# A nanobody interface with a GyrI-like domain-containing protein

The starting design is a 114-residue nanobody (VHH) that sits against a GyrI-like domain-containing protein, reaching its strands, its helices and a nearby loop. All structures and binding outcomes here come from computational prediction, not measurement.

Target sequence: MKAEFQISDPVRVHLKDTPVMFMRASADSSEAIQQAWARFEAAVGLKGRRFFGSFDNSSREYRVCTELKEADDPRSLGCEAGTLPGGAYLRARLQGEPPAVYDQIPAAVGELLKRSVSDESRPTIEFYRSRNVIDVLLPIS

Starting design: QVQLVETGGGLVQPGGSLRLSCTASGFSFFYLITTWYRQAPGKQRELVAVIKGRSLETNYTDSVRGRFTISRDNTKNMVYLQMNSLKPEDTAVYYCNVKELDSWGQGTQVTVSS

Backbone model:
């Protein structure tokens, strides 16, 4: 089957506050972000988890996150506890084969920014729904 | 409103160096692809260097490879073009561009002349 890259038209969605545990990228580079994901996935495990990347537009910090489950103890895993803020977001859905699909995140953010100004008080979110599907979420007022 | 502003151009002798800066307002470079282009009088605009968003991968047109370096500082929200070993054929107006927004600055003049 031929792998196709697709970006959906942006859709306004409303998210709930999502409790997460997270780690920070140690530096603003592709290597640091990859290392943060590798360490995080090793610490929390992949099974039964939803993963998010977040970029805080004011502090310029990148975080790797997973939804906090009742049984989780973030400190014992080397993680911090926090919240992905809810509210209104504009969503673009990327579909395609990794790792090539990751190269399309800029295009998705571009489409979102053509439609709305970002709410700088909340992060841009990458929601890794499945191996082949990423929701890119721009916070909006 | 998104805006890009280029600075750092000037007059320099062959073999010299300049560093161009691109500053952005209204958005962050973090996710977006930034490209330096140049246009000499009477010629078409040509790509010089590109830096990808999150990946920070770079690429260059052959005529500048090894002499020019594109880089990004996300904490300052700036993109740079370090130009070394400048030649008269590098004389042009240099433009910073963000591909996904089709956003351009007004350009900065680089003149390499003895």
């Amino acid at each position: 089957m031929k792998a196709e890259f697709q970006i959906s038209d942006p859709v306004r969605v409303h998210l709930k506050d999502t409790p997460v545990m997270f780690m920070r990228a140690s530096a603003d580079s592709s290597e640091a972000i990859q290392q943060a994901w590798a360490r995080f996935e090793a610490a929390v495990g992949l099974k039964g988890r939803r993963f998010f990347g977040s970029f805080d537009n004011s502090s310029r910090e990148y975080r790797v996150c997973t939804e906090l489950k009742e049984a989780d103890d973030p400190r014992s895993l080397g993680c911090e506890a926090g919240t992905l803020p809810g509210g209104a977001y504009l969503r673009a859905r990327l579909q395609g084969e990794p790792p090539a699909v990751y190269d399309q995140i800029p295009a998705a953010v571009g489409e979102l920014l053509k439609r709305s100004v970002s709410d700088e008080s909340r992060p841009t979110i990458e929601f890794y729904r499945s191996r082949n599907v990423i929701d890119v979420l721009l916070p909006i007022s | 409103q998104v805006q890009l502003v280029e600075t750092g151009g000037g007059l320099v002798q062959p073999g010299g160096s300049l560093r161009l800066s691109c500053t952005a307002s209204g958005f962050s470079f973090f996710y977006l692809i930034t490209t330096w282009y140049r246009q000499a009088p009477g010629k078409q605009r040509e790509l010089v260097a590109v830096i990808k968003g999150r990946s920070l991968e770079t690429n260059y047109t052959d005529s500048v490879r090894g002499r020019f370096t594109i880089s990004r500082d996300n904490t300052k929200n700036m993109v740079y073009l370090q130009m070394n070993s400048l030649k008269p054929e590098d004389t042009a107006v240099y433009y910073c561009n963000v591909k996904e927004l089709d956003s351009w600055g007004q350009g900065t003049q680089v003149t390499v002349s003895s």

Residues are numbered sequentially along each chain, without an antibody numbering scheme. In the binder's CDR1, F30 rests against target I33, F55 and Y62, while Y31 hydrogen-bonds to target E126. In CDR2, R54 forms a salt bridge with the same glutamate, and L56 lies along target loop residues D28 and S29. CDR3 meets a helix at target P106 and G110. Each mutant alters the binder and is made from, and compared with, the running best.

## CDR1 and the target loop beside CDR2

Following L56I, the binder is predicted to bind about as tightly as the starting design, which remains the running best. Isoleucine lies against target D28 and S29 just as leucine does, so reshaping this hydrophobic side chain appears to matter little.

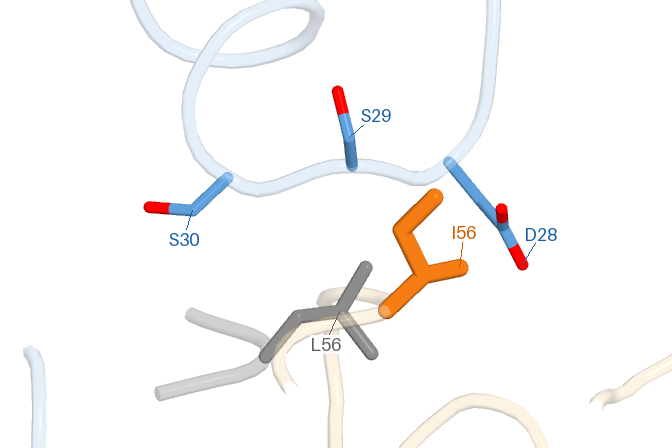
L56I beside target D28, S29 and S30, with the old side chain in gray, the new one in orange and target residues in blue. Only one of the repeated predictions is pictured each time, with dashes for its possible hydrogen bonds; a bond that most other predictions lack is treated as absent in the text.

Carrying S28K, the binder is expected to attach far less firmly, and the mutation is dropped. The serine only grazes target F55 and R60, and the mutant cannot be placed reliably on the target. A long, positive side chain may crowd this spot or be repelled by R60.

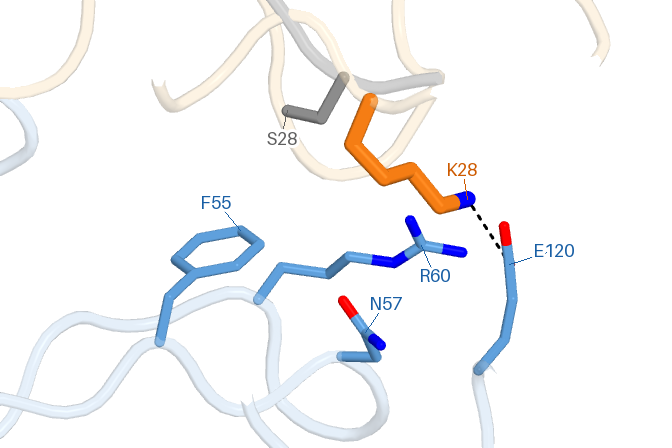
S28K with target F55, N57, R60 and E120.

The Y31E mutant shows far poorer predicted binding and is also discarded. Tyrosine nestles among target F55, I105, V109 and T124 and hydrogen-bonds to E126, whereas glutamate yields no dependable structure of the complex. It probably fails to cover this largely nonpolar patch and brings a like charge toward E126.

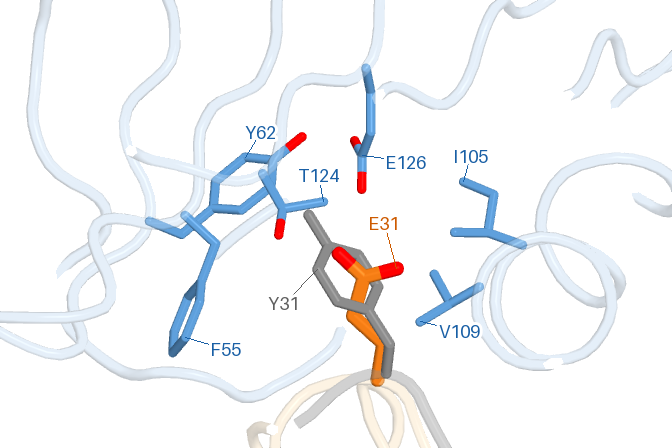
Y31E with target F55, Y62, I105, V109, T124 and E126.

Following L56D, the binder is predicted to bind more tightly, and this mutant becomes the running best. Leucine's contact with target D28 and S29 gives way to a hydrogen bond with target S30. Elsewhere, binder R54 gains contact with target I105. The benefit could come from the new bond or from removing a hydrophobic group from a polar surface.

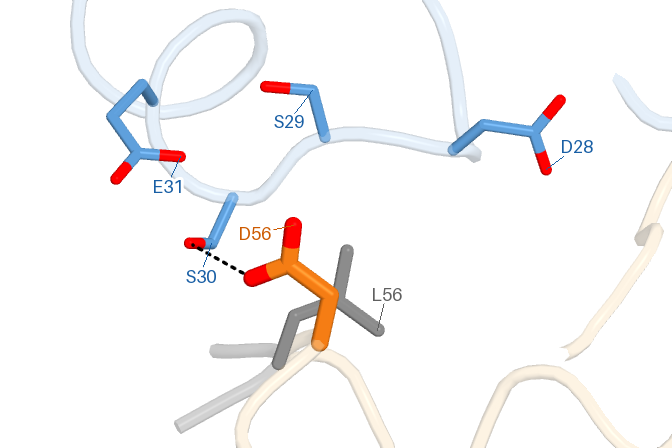
L56D with target D28, S29, S30 and E31.

## The target helix and the surrounding binder loops

Carrying I33E/S55G/L101I, the binder is expected to attach far more firmly, and all three mutations are carried forward. Binder position 33 has no stable contact before or after. Where serine 55 only brushes target S30, glycine makes a backbone-to-backbone hydrogen bond with target D28, perhaps helped by its flexibility. Isoleucine 101 keeps leucine's contacts with target G110 and L113, and binder G26 gains a backbone hydrogen bond to target S118. The gain cannot be assigned to any one mutation.

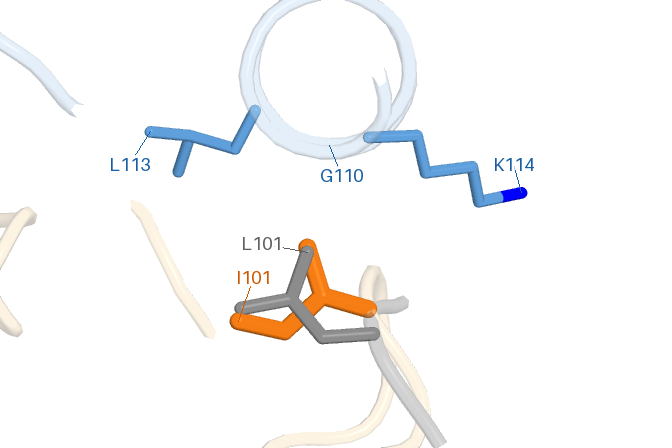
L101I with target G110, L113 and K114.

The F27Y mutant shows better predicted binding and becomes the running best. Phenylalanine touches target L113 and makes a backbone hydrogen bond to E120. Tyrosine instead lies against target V109, L113, S118 and L138 and hydrogen-bonds to T124. Its hydroxyl plausibly anchors the ring in this mostly hydrophobic site, outweighing the loss of the bond from binder G26.

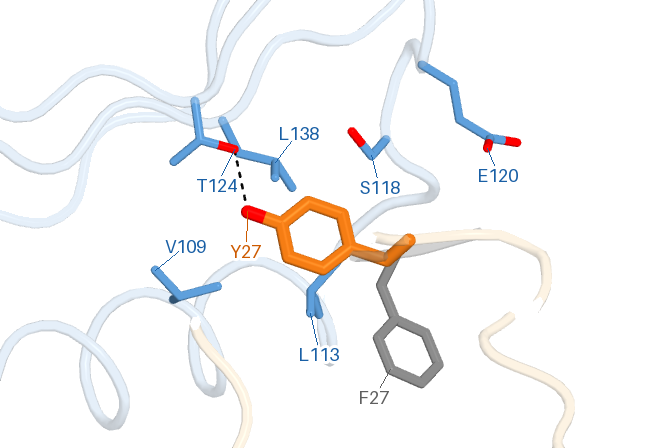
F27Y with target V109, L113, S118, E120, T124 and L138.

Following Y27F/D56G/I101L, the binder is predicted to bind less tightly, so the running best stands. Phenylalanine loses the bond to target T124 and retains only L113. Glycine gives up aspartate's contacts with target S29 and S30, while leucine touches target G110 as well as L113. The loss at position 27 is a likely contributor, given the effect of F27Y alone.

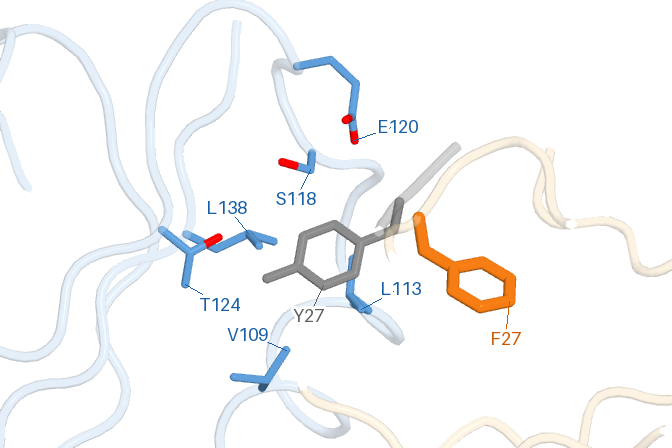
Y27F with target V109, L113, S118, E120, T124 and L138.

Carrying Y27F/S28T/G55S, the binder is expected to attach less firmly, and the set is not kept. Threonine 28 meets target F55 as serine does, and binder position 55 makes only glancing contact with either side chain. The ring at position 27 again keeps only target L113, which points to the missing hydroxyl without isolating it.

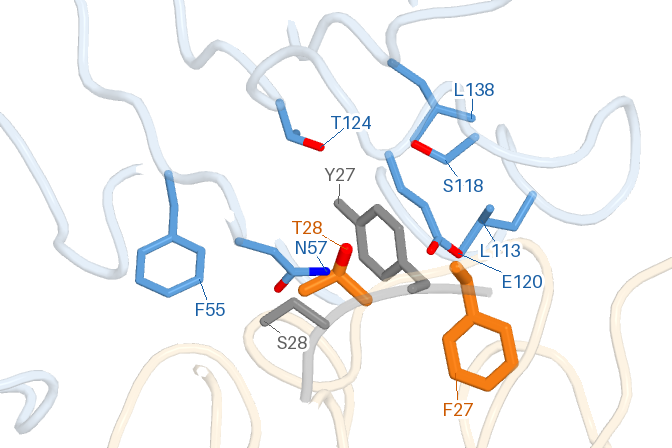
Y27F/S28T with target F55, N57, L113, S118, E120, T124 and L138.

## Around target E126 and P106

The R54E mutant shows far poorer predicted binding and is rejected. Arginine lies against target I33 and I105, hydrogen-bonds to Y62 and Y128, and pairs with E126. Glutamate loses these interactions and puts a negative charge near E126, presumably turning attraction into repulsion.

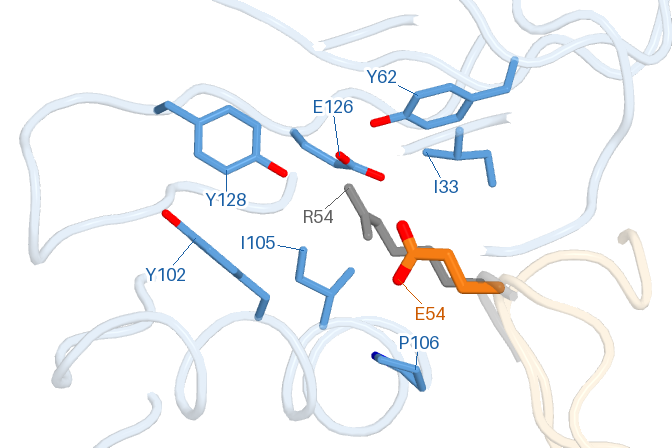
R54E with target I33, Y62, I105, E126 and Y128.

Following G53L, the binder is predicted to bind far less tightly, so glycine stays. Leucine turns a marginal contact with target P106 into a fuller one, but neighbouring binder R54 loses its packing against target I105 and E126 and its hydrogen bond to Y128. The added bulk seems to disturb the arginine's fit.

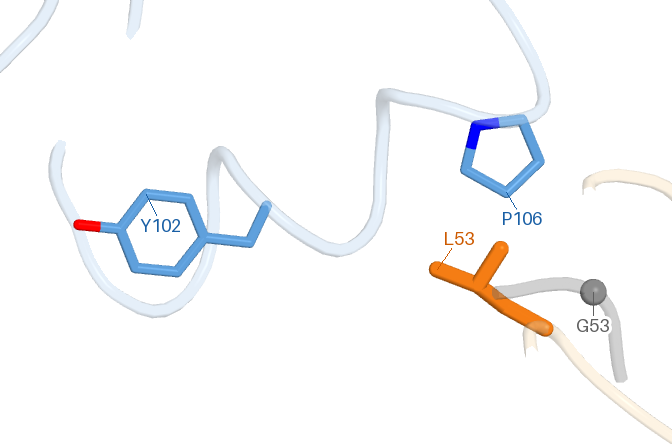
G53L with target Y102 and P106.

Carrying Y31M, the binder is expected to attach far less firmly, and tyrosine is retained. No reliable binding arrangement emerges for this mutant. Methionine is hydrophobic but offers neither a ring to lay against target F55, I105 and V109 nor a hydroxyl for E126. Together with Y31E, this suggests that the site needs tyrosine's shape, its hydrogen bond, or both.

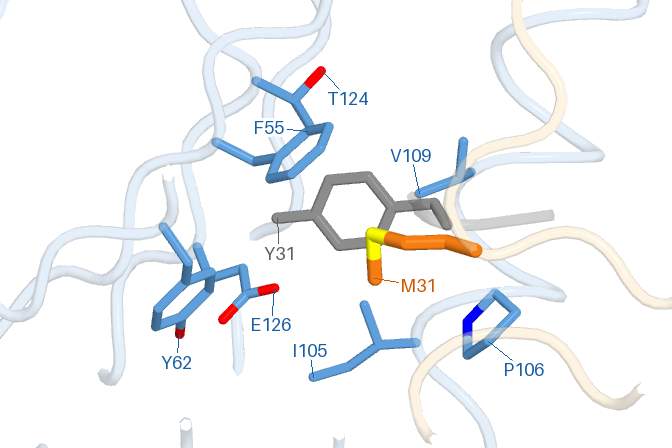
Y31M with target F55, I105, V109, T124 and E126.

## The CDR2 turn and its neighbours

The G55S/D56L/I101L mutant shows poorer predicted binding and is set aside. Leucine 56 returns to target D28 and S29 without aspartate's bond to the target S30 backbone. Serine 55 scarcely reaches the target, and leucine 101 adds contact with target G110. Elsewhere, binder framework residue R72 loses its salt bridge with target D28. The result fits the earlier preference for aspartate over leucine, although the other mutations may contribute.

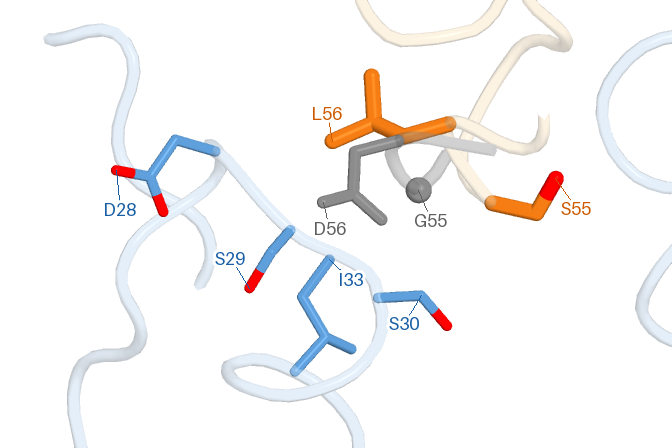
G55S/D56L with target D28, S29, S30 and I33.

Following D56G, the binder is predicted to bind about as tightly as the running best, which keeps aspartate. Contact with target S29 and the bond to S30 disappear from this position, but the backbone of binder G55 gains hydrogen bonds to target D28 and S30. These may compensate, and the earlier benefit of L56D may owe more to removing leucine than to adding a charge.

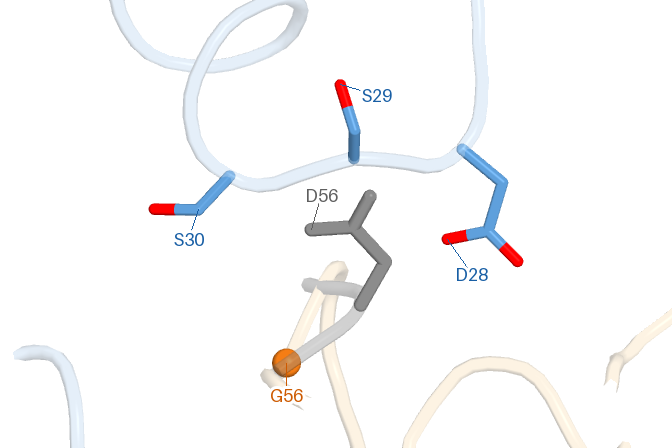
D56G with target D28, S29 and S30.

Carrying G55S, the binder is expected to attach with about equal firmness, and glycine is kept. Neither residue does more than skim the target. Binder D56 gains hydrogen bonding to target S30, while binder R72 loses its salt bridge with target D28. Glycine therefore appears dispensable in this background, and the large gain from I33E/S55G/L101I remains unexplained by the contacts.

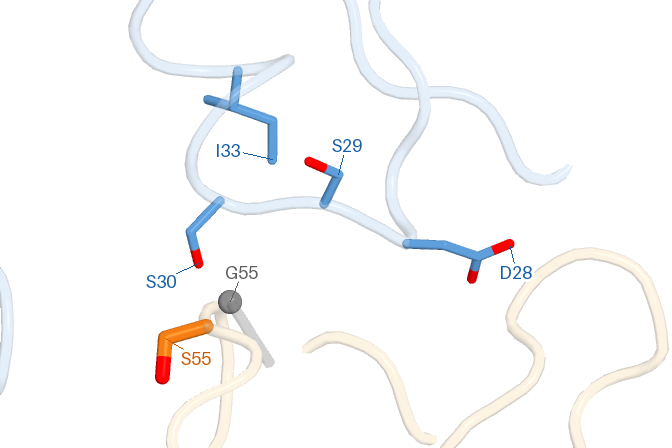
G55S with target D28, S29, S30 and I33.

The R54L mutant shows poorer predicted binding and is not adopted. Leucine rests against target I105 and P106 but cannot replace the salt bridge to E126 or the hydrogen bonds to Y62 and Y128. The penalty is smaller than for R54E, probably because leucine preserves some nonpolar contact and brings no repelling charge.

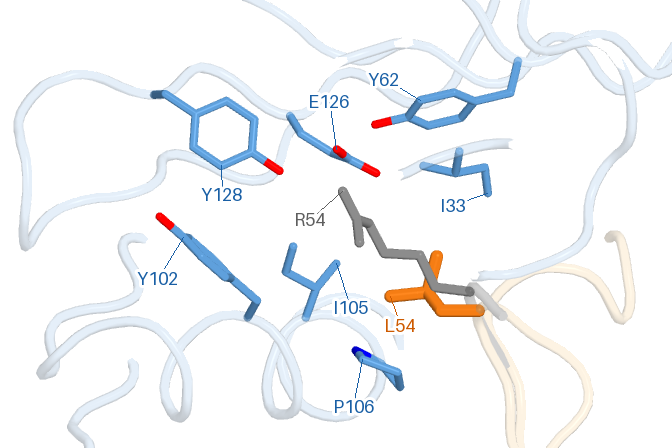
R54L with target I33, Y62, I105, P106, E126 and Y128.

## The interface as a whole

The best design overall carries F27Y/I33E/S55G/L56D/L101I. It is predicted to bind far better than the starting design, and its interface is modelled with confidence.

Final design: QVQLVETGGGLVQPGGSLRLSCTASGYSFFYLETTWYRQAPGKQRELVAVIKGRGDETNYTDSVRGRFTISRDNTKNMVYLQMNSLKPEDTAVYYCNVKEIDSWGQGTQVTVSS

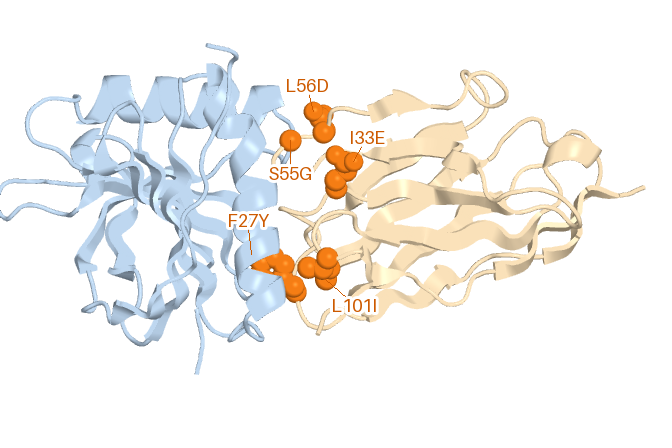
The final complex, with the target in pale blue, the binder in pale orange and side chains that differ from the start as orange spheres.

The predictions favor an interface carried by binder Y27, Y31 and R54. Both tyrosines combine a ring on nonpolar surface with a hydrogen bond to a strand residue, target T124 for Y27 and target E126 for Y31. Arginine 54 complements the charge of E126 and bonds to target Y62 and Y128. Binder F30 adds aromatic contact, though it is never varied, and an aliphatic side chain at position 101 covers target L113.

Around this core, the predictions favor small residues on the binder: serine at 28, glycine at 53, glycine or serine at 55, and aspartate or glycine at 56. They disfavor lysine at 28, added bulk at 53, a large hydrophobic side chain at 56, and giving up either tyrosine. They also disfavor replacing arginine 54, especially with a negative charge facing target E126.